Mutating a helical minibinder against a seed plant DM2 domain-containing protein

A lone tryptophan, with aliphatic side chains and several lysines around it, marked the binding site on this DM2 domain-containing protein from seed plants (Spermatophyta). All structures and effects on binding described here were predicted by a model, not measured in a laboratory.

Target sequence, possibly one domain of the protein: MSRVFGGSRTLAAAAARAGTKASAAAPAAVSSPSSTAAKPKHSGILKPIPVSLAMRKFLGVPEISRSQAVKKIWEYIKGHQLQNPANKKEICCDEKLKTLFEDRDKVGMLEIAKLISPHFPKSK

Starting minibinder, 63 residues: ESFEEIAEKYAEKLFENGDEDEYYFALLILAMIAESFKTPEEFEKYLEENRDDIKELIKELLN

Predicted starting complex, target first:
Amino acid sequence: MSRVFGGSRTLAAAAARAGTKASAAAPAAVSSPSSTAAKPKHSGILKPIPVSLAMRKFLGVPEISRSQAVKKIWEYIKGHQLQNPANKKEICCDEKLKTLFEDRDKVGMLEIAKLISPHFPKSK
Amino acid sequence: ESFEEIAEKYAEKLFENGDEDEYYFALLILAMIAESFKTPEEFEKYLEENRDDIKELIKELLN
Repeated sequence: MSRVFGGSRTLAAAAARAGTKASAAAPAAVSSPSSTAAKPKHSGILKPIPVSLAMRKFLGVPEISRSQAVKKIWEYIKGHQLQNPANKKEICCDEKLKTLFEDRDKVGMLEIAKLISPHFPKSK
Repeated sequence: ESFEEIAEKYAEKLFENGDEDEYYFALLILAMIAESFKTPEEFEKYLEENRDDIKELIKELLN
């Protein structure tokens, strides 16, 4: 008997603790951390896709990724000095840039992502 | 906190010692990434968990 218990200084009977909750240890919910990392949320912005006519006319290319389009728009903004010096989060659109931004004279930096979204059909 | 406030916070955190152009470009990229999220809380969690990767992405795009 003590032989069994001697082995049982082990928690041989403790298998239930491990067994039952161990099976529960594979709750798919716990892998939610990996679900956040399973697909980078920004991976879609790297994929080149066909763009609207207005974007094609502005950039001179028929396809581009969202990230590269934003980069080229930023280079345009800097090269033409379109940031409002009194509020550098505000862009003063020239006639060419307005064609992308609903003909608005001024747009906020944080609005640009929403304003270019229509130029990327089936964007995701 | 709104998506915009989170984007500003993380652009500042990631590029506090960078030049001004890095900060504004980071705002553009973070606002674009934000479009993939349903709630600001999910967006912030993603940014916090992936700070280094996102910073490197922004720096690579800027170059």

The binder's second helix formed most of the interface, laying Tyr24, Phe25 and Leu28 against the target's Trp74, and Met32 against its Ile45 and Val70. Binder Glu8, Glu20 and Asp21 formed salt bridges with target Lys89, Lys88 and Lys78, respectively, while the third helix reached target Lys41 and His42. Each design was made from the best one so far, called the parent.

Design 1 combined Tyr24Arg and Ser36Val, and predicted affinity fell. Arg24 kept most of the tyrosine's neighbours and hydrogen bonded to target Gln83, but it left Lys89 and put a positive charge beside Lys88. Further along the second helix, Val36 could not reproduce the serine's hydrogen bond to the backbone of target Lys41. Either the repulsion or the missing bond may have been responsible.

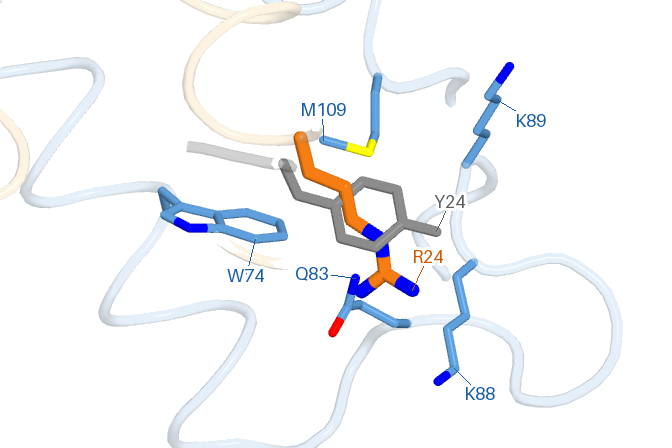
Tyr24Arg with target Trp74, Gln83, Lys88 and Lys89; close-ups show the old side chain in gray, the new in orange and target residues in blue. Only one of the repeated predictions is pictured each time, with dashes for its possible hydrogen bonds; the text follows the consensus of the predictions, so the two can differ.

Tyr24Leu with Leu27Ile gave design 2 a predicted loss. Leu24 met the same target residues as the tyrosine, though with no ring to lay against Trp74. Ile27 stayed on target Leu110 but no longer reached Lys89, and binder Ala31 came away from Leu110. Both replacements were hydrophobic, which suggested that shape mattered here too.

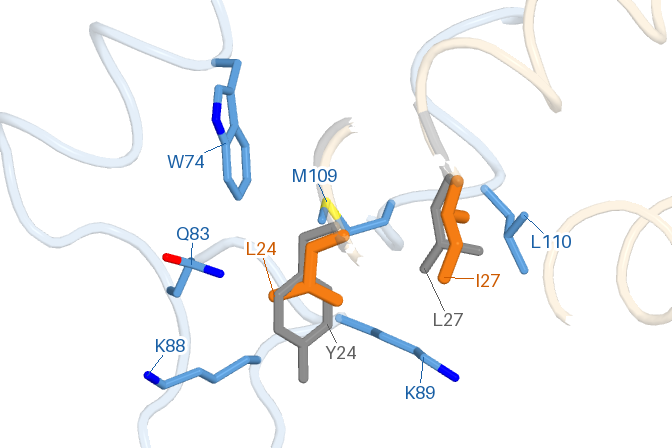
Tyr24Leu and Leu27Ile with target Trp74, Lys88, Lys89, Met109 and Leu110.

In design 3, Tyr23Asp and Phe37Lys lowered predicted affinity. Tyr23 had rested on target Lys89, and the loop residue Phe37 on target Lys41, and neither replacement kept a lasting contact. An aromatic ring can cover the hydrocarbon stem of a lysine, whereas the short aspartate, despite its complementary charge, formed no salt bridge.

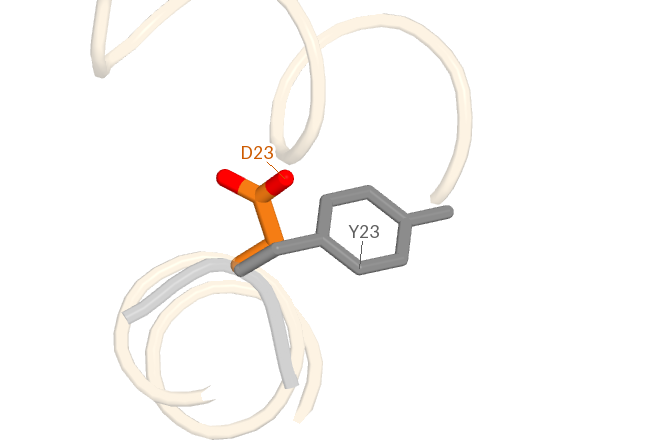
Tyr23Asp, with the parent overlaid on the new pose and no target residue near enough to draw.

Design 4 carried Glu20Gly and Leu57Ile, and the result was a predicted loss. Glycine removed the salt bridge to target Lys88 and may have loosened the start of the second helix. In the third helix, Ile57 still touched target His42, which binder Asn50 and Asp53 now also reached. Those additions did not compensate, and the two mutations' effects could not be separated.

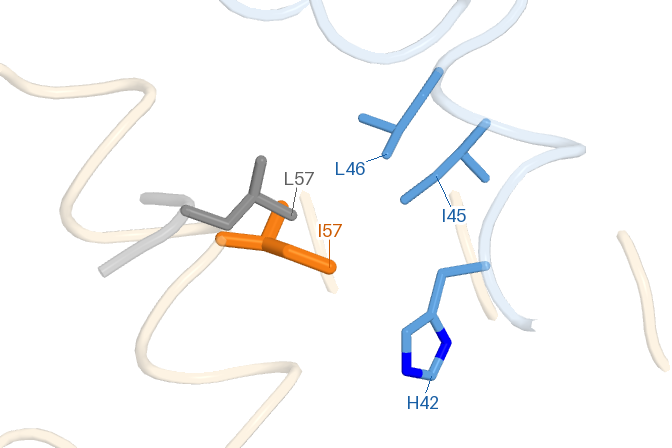
Leu57Ile with target His42, Ile45 and Leu46.

With Leu27Gln and Phe37Asp, design 5 fell in predicted affinity. Gln27 retained target Leu110 but lost Lys89, and binder Ala31 again parted from Leu110. Asp37 did not pair with target Lys41, where the phenylalanine had sat, although binder Asn50 gained a hydrogen bond there. Reduced nonpolar contact was a plausible cause.

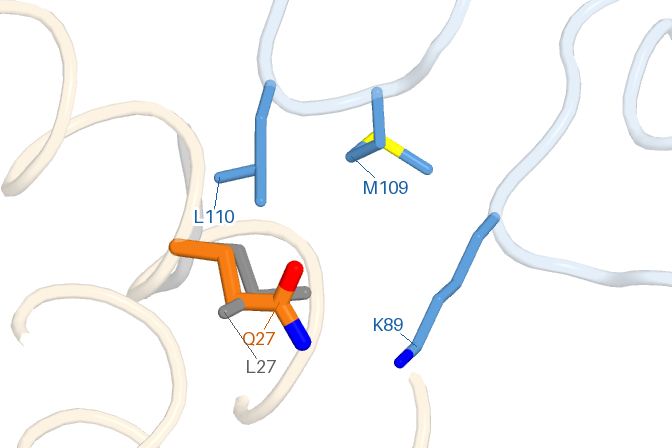
Leu27Gln beside target Lys89, Met109 and Leu110.

Design 6, Met32Trp plus Leu57Val, brought a large predicted loss. The tryptophan gave up target Ile45 and Ser67 and reached instead to Ala113, Ile116 and Phe120. Val57 exchanged target His42 for Leu11, outside the original site. The rearrangement suggested that an indole was too bulky for the methionine's place, though the valine may have contributed.

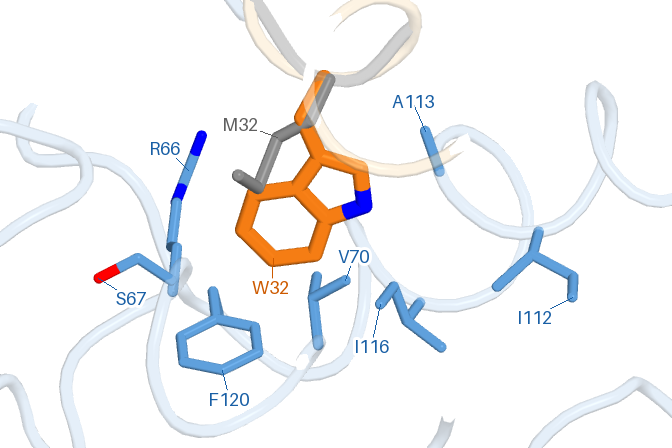
Met32Trp with target Arg66, Val70, Ala113, Ile116 and Phe120, the parent overlaid on the new pose.

Tyr24Met and Leu57Ala went into design 7, whose predicted affinity dropped. Met24 touched target Trp74, Lys88, Lys89 and Met109, as the tyrosine had, while the small Ala57 only grazed His42. A flexible chain may have filled position 24 less well than a flat ring, and the shortening at 57 offered a second explanation.

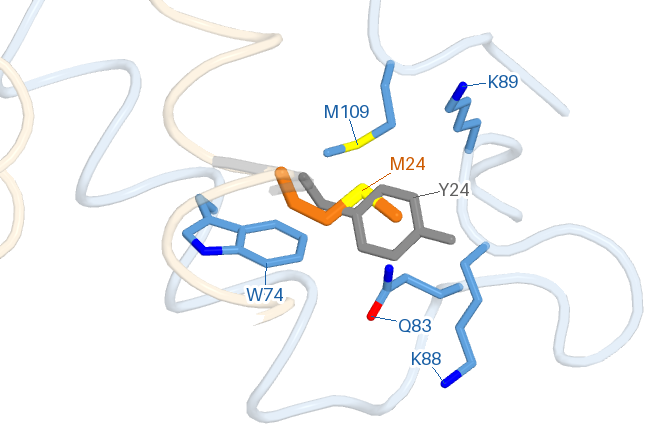
Tyr24Met among target Trp74, Gln83, Lys88, Lys89 and Met109.

Design 8 paired Glu8Trp with Glu49Asp and showed a predicted loss. From the first helix, Trp8 lay against target Lys89 and Leu110 but could not make the glutamate's salt bridge, and binder Leu27 also lost Lys89. Position 49 stayed clear of the target, so the disturbance around Lys89 seemed the likelier cause.

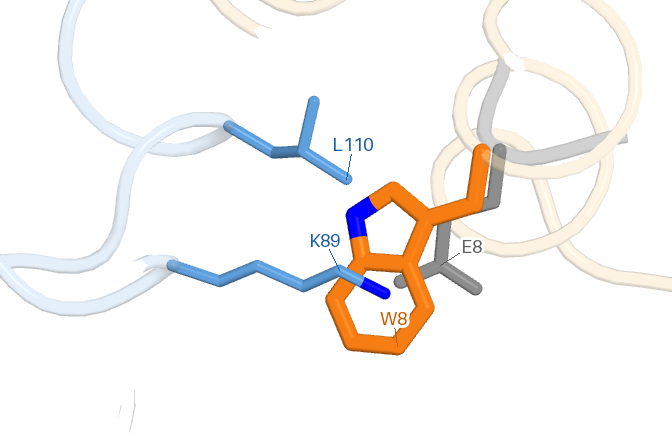
Glu8Trp with target Lys89 and Leu110.

After Glu20Phe and Phe25Tyr in design 9, predicted affinity declined. Phe20 traded the salt bridge with target Lys88 for glancing contact with Trp74 and Gln83. Tyr25 kept the ring's contacts and added a hydrogen bond to the backbone of target Ser67, but binder Ile29 left Val70 and binder Met32 left Ser67. Making room for the hydroxyl may have unsettled the nearby packing.

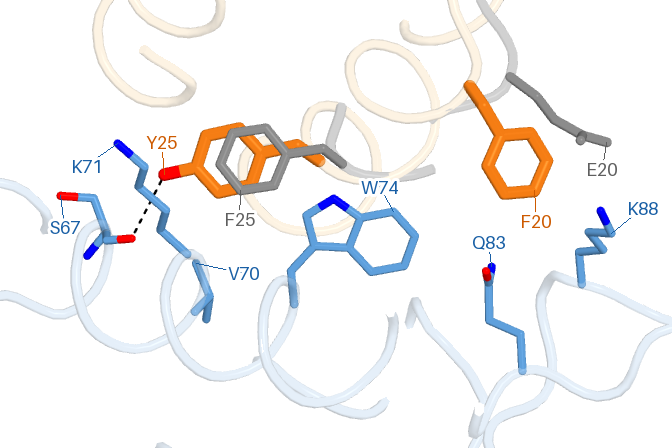
Phe25Tyr and Glu20Phe with target Ser67, Val70, Lys71, Trp74 and Lys88.

Design 10 combined Leu28Met and Met32Leu, and predicted affinity rose. Met28 occupied the same hydrophobic pocket of target Val70, Trp74, Met109 and Ile112, where its unbranched chain may have fitted more closely. Leu32 kept target Ile45, Arg66 and Val70 and exchanged Ser67 for Ala113. Elsewhere, binder Tyr23 gained a hydrogen bond to target Lys89, and binder Ile29 and Leu57 reached Ser67 and Leu46, respectively. The credit belonged to the pair, and this design became the parent.

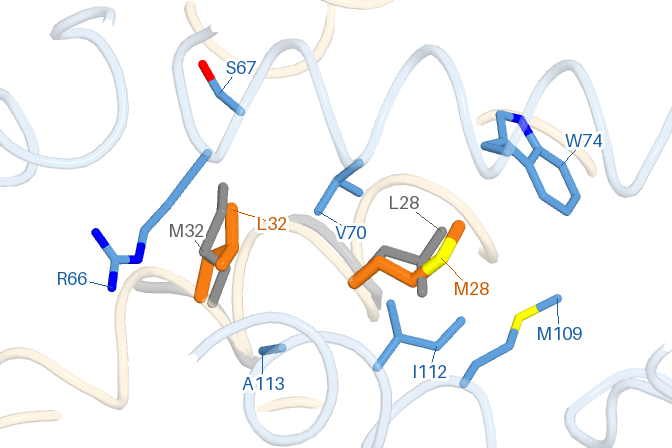
Leu28Met and Met32Leu with target Arg66, Val70, Trp74, Met109, Ile112 and Ala113.

In design 11, Glu8Tyr and Tyr23Gln caused a steep fall in predicted affinity. Tyr8 touched only target Leu110, without the salt bridge to Lys89, and Gln23 kept neither the tyrosine's hydrogen bond nor its packing with that lysine. Binder Leu27 withdrew from it too. Stripping Lys89 of its partners all at once probably explained the size of the effect.

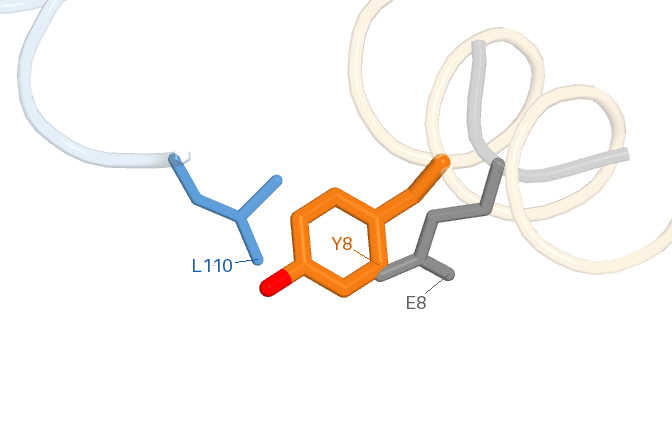
Glu8Tyr beside target Leu110, with the parent overlaid on the new pose.

Glu20Leu and Glu49Asn left predicted affinity essentially unchanged in design 12, and the parent was kept. Neither new side chain engaged the target, so the salt bridge to Lys88 disappeared, while binder Asp21 gained a hydrogen bond to target Trp74. That bridge therefore looked dispensable, and its removal alone was a weak explanation for designs 4 and 9.

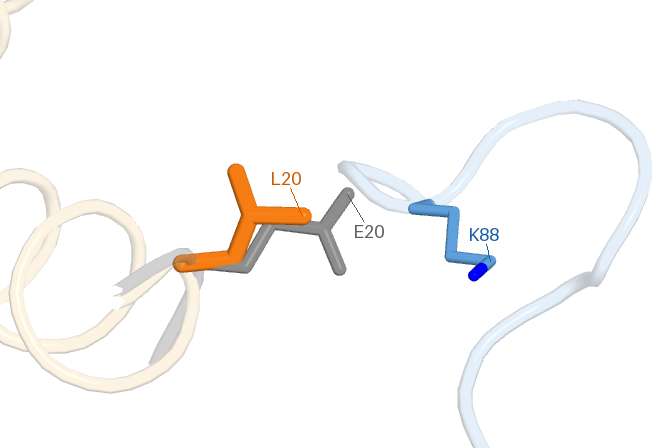
Glu20Leu with target Lys88.

Design 13 introduced Tyr23Asp and Met28Phe, at a large predicted loss. Asp23 again failed to hold target Lys89, and binder Leu27 lost it as well. Phe28 met the same pocket residues as methionine, but binder Ile29 slipped off target Val70. The rigid ring may have crowded the pocket, although its share could not be told from that of Tyr23Asp.

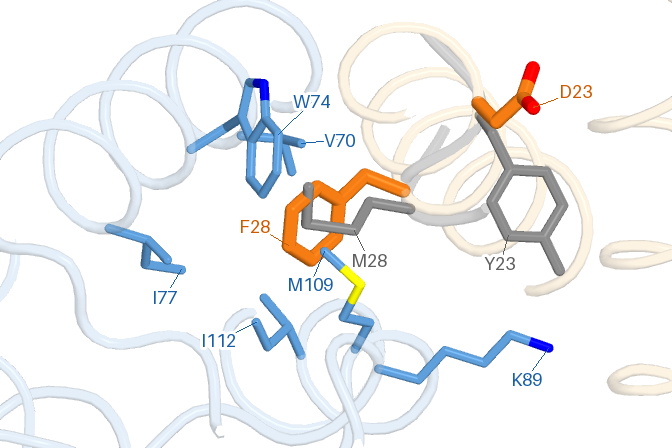
Met28Phe and Tyr23Asp with target Val70, Trp74, Ile77, Lys89, Met109 and Ile112.

With Met28Arg and Leu61Ile in design 14, predicted affinity fell sharply. The binder could not be placed reliably, so its new contacts were unknown. In the parent, Met28 had filled the hydrophobic pocket, while Leu61 had touched target Ser67 and hydrogen bonded through its backbone to Lys71. A charge aimed at that nonpolar pocket was the likelier problem, on chemical grounds alone.

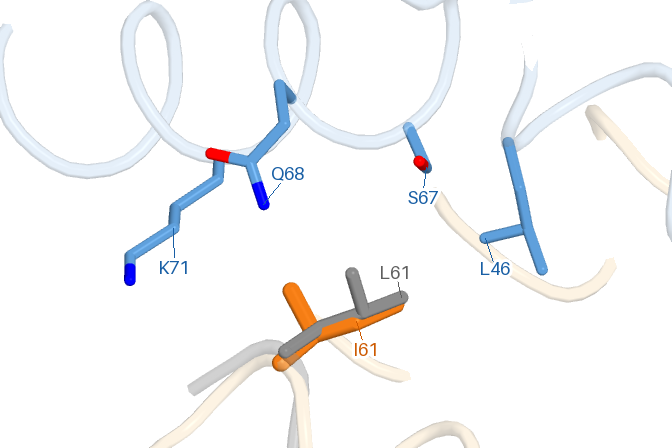
Leu61Ile, with the variant overlaid on the parent's pose near target Leu46, Ser67, Gln68 and Lys71.

Design 15, carrying Glu4Asp and Glu35His, was about level with the parent in predicted affinity and was not adopted. Asp4 still reached target Leu110. His35 lay against target Ala113 and Lys114 but lacked the glutamate's hydrogen bond to the Lys114 backbone, suggesting some tolerance at these positions.

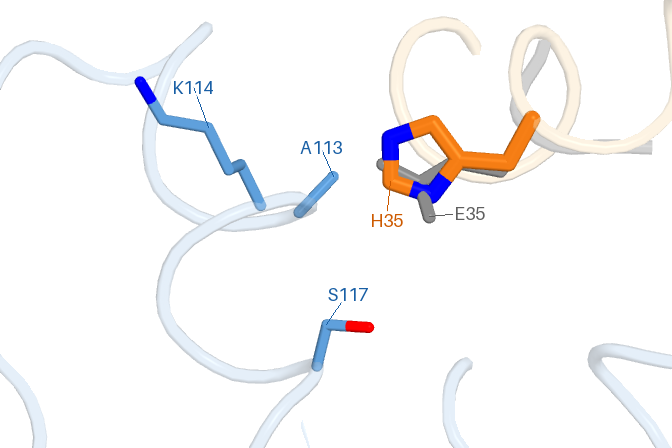
Glu35His with target Ala113, Lys114 and Ser117.

Asp19Thr with Glu60Arg gave design 16 a predicted gain. Neither position, one in a loop and the other in the third helix, had a stable contact with the target before or after. Elsewhere, binder Glu4 gained a salt bridge to target Lys114, and binder Asp21 switched from packing against Trp74 to hydrogen bonding with it. Direct contacts of the mutated residues did not explain the result, which may have reflected subtle changes within the binder. Both mutations were carried forward in the new parent.

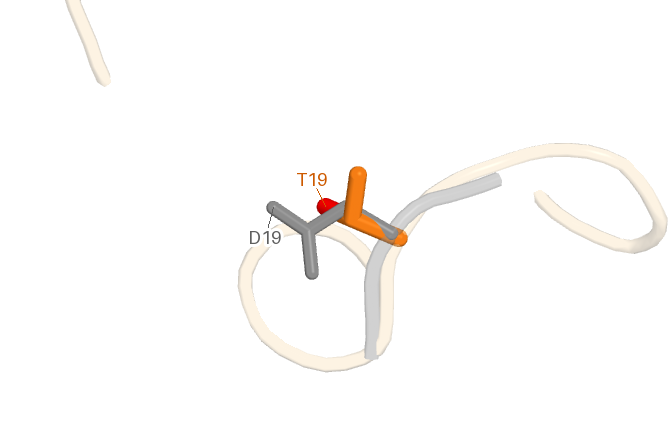
Asp19Thr, with no target residue near enough to draw.

In design 17, Ala31Glu and Leu32Thr reduced predicted affinity. Glu31 stayed against target Leu110, placing a charge beside a hydrophobic side chain. The smaller, polar Thr32 retained target Ile45 and Arg66 but lost Val70 and Ala113. A new salt bridge from binder Glu35 to Arg66 apparently did not offset the poorer nonpolar fit.

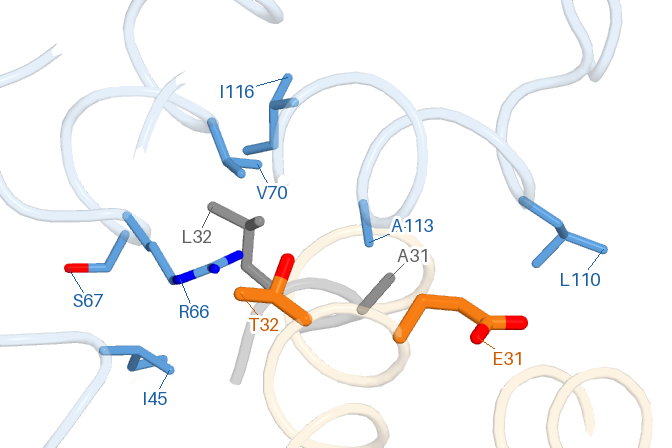
Leu32Thr and Ala31Glu with target Ile45, Arg66, Val70, Leu110 and Ala113.

Design 18 joined Tyr24Glu to Tyr46Arg, for a predicted loss. Glu24 formed a salt bridge with target Lys78 and a hydrogen bond with Gln83 but abandoned Trp74 and Lys88, and binder Tyr23 lost its hydrogen bond to Lys89. Arg46 touched target Pro40 in place of the tyrosine's hydrogen bonds to Lys41 and His42. New polar contacts seemed a poor substitute for the ring at 24, although both mutations could have contributed.

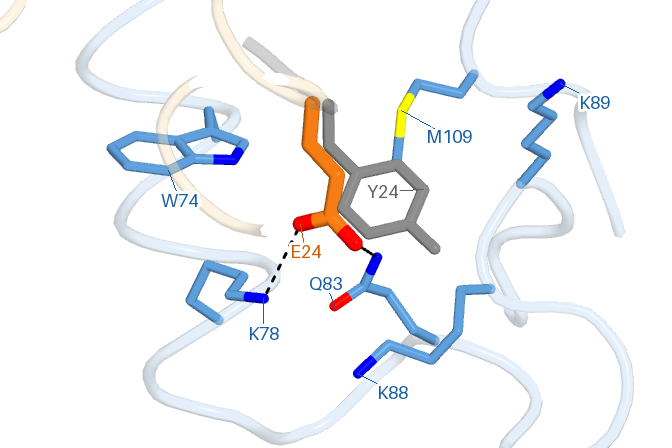
Tyr24Glu with target Trp74, Lys78, Gln83, Lys88 and Met109.

Under Leu32Val and Tyr46Leu in design 19, predicted affinity held roughly steady, and the parent stayed. Val32 lost target Val70 but, unlike the similarly sized threonine, kept Ala113. Leu46 merely brushed target His42, so the tyrosine's hydrogen bonds appeared expendable. That pointed toward position 24 as the main difficulty in design 18.

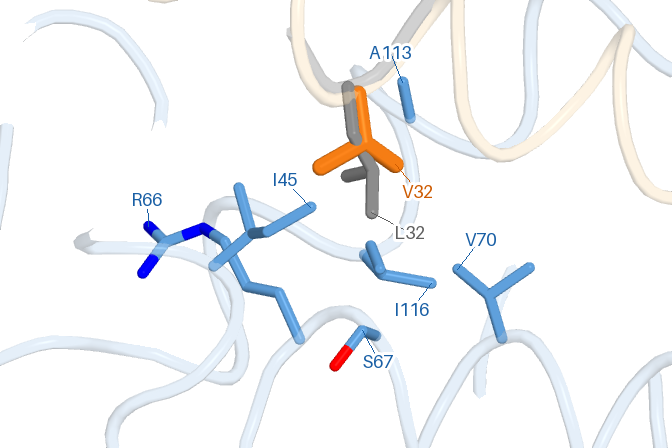
Leu32Val with target Ile45, Arg66, Val70 and Ala113.

Design 16 was the best overall. It carried Asp19Thr, Leu28Met, Met32Leu and Glu60Arg, with a confidently modelled interface and a large predicted gain over the start.

Final sequence: ESFEEIAEKYAEKLFENGTEDEYYFALMILALIAESFKTPEEFEKYLEENRDDIKELIKRLLN

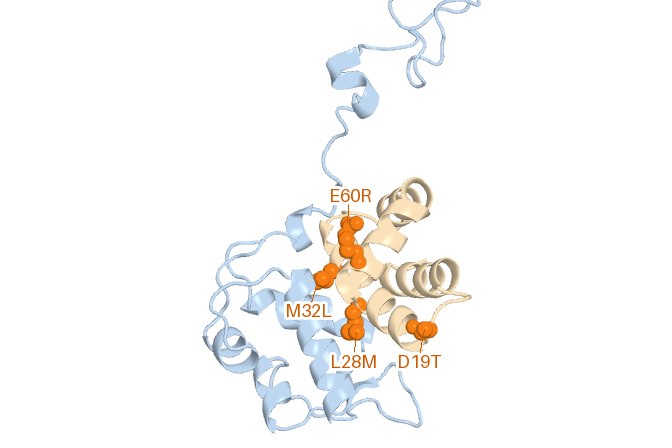
The whole final complex, with the target pale blue, the binder pale orange and side chains that differ from the start as orange spheres.

The predictions favored a binder whose second helix presented a closely fitted hydrophobic face. Tyr24 and Phe25 supplied rings against target Trp74, and every design that replaced Tyr24 showed a predicted loss. Methionine suited position 28, and a modest aliphatic side chain, leucine or valine, suited 32. Binder Leu27 and Ala31 covered target Leu110, while binder Leu57 lay against His42 and Leu46. Among the target's lysines, Lys89 appeared to matter most, held by an acid at binder position 8, a tyrosine at 23 and the leucine at 27.

The predictions argued against charge at binder positions 24, 28 and 31, bulky rings at 28 or 32, polar side chains at 27 or 32, and changes that deserted target Lys89. Binder positions 4, 20, 35, 46 and 49 each tolerated a substitution, and Thr19 and Arg60 were favored together without direct contact. Because the mutations always came in pairs, each of these preferences remained an inference.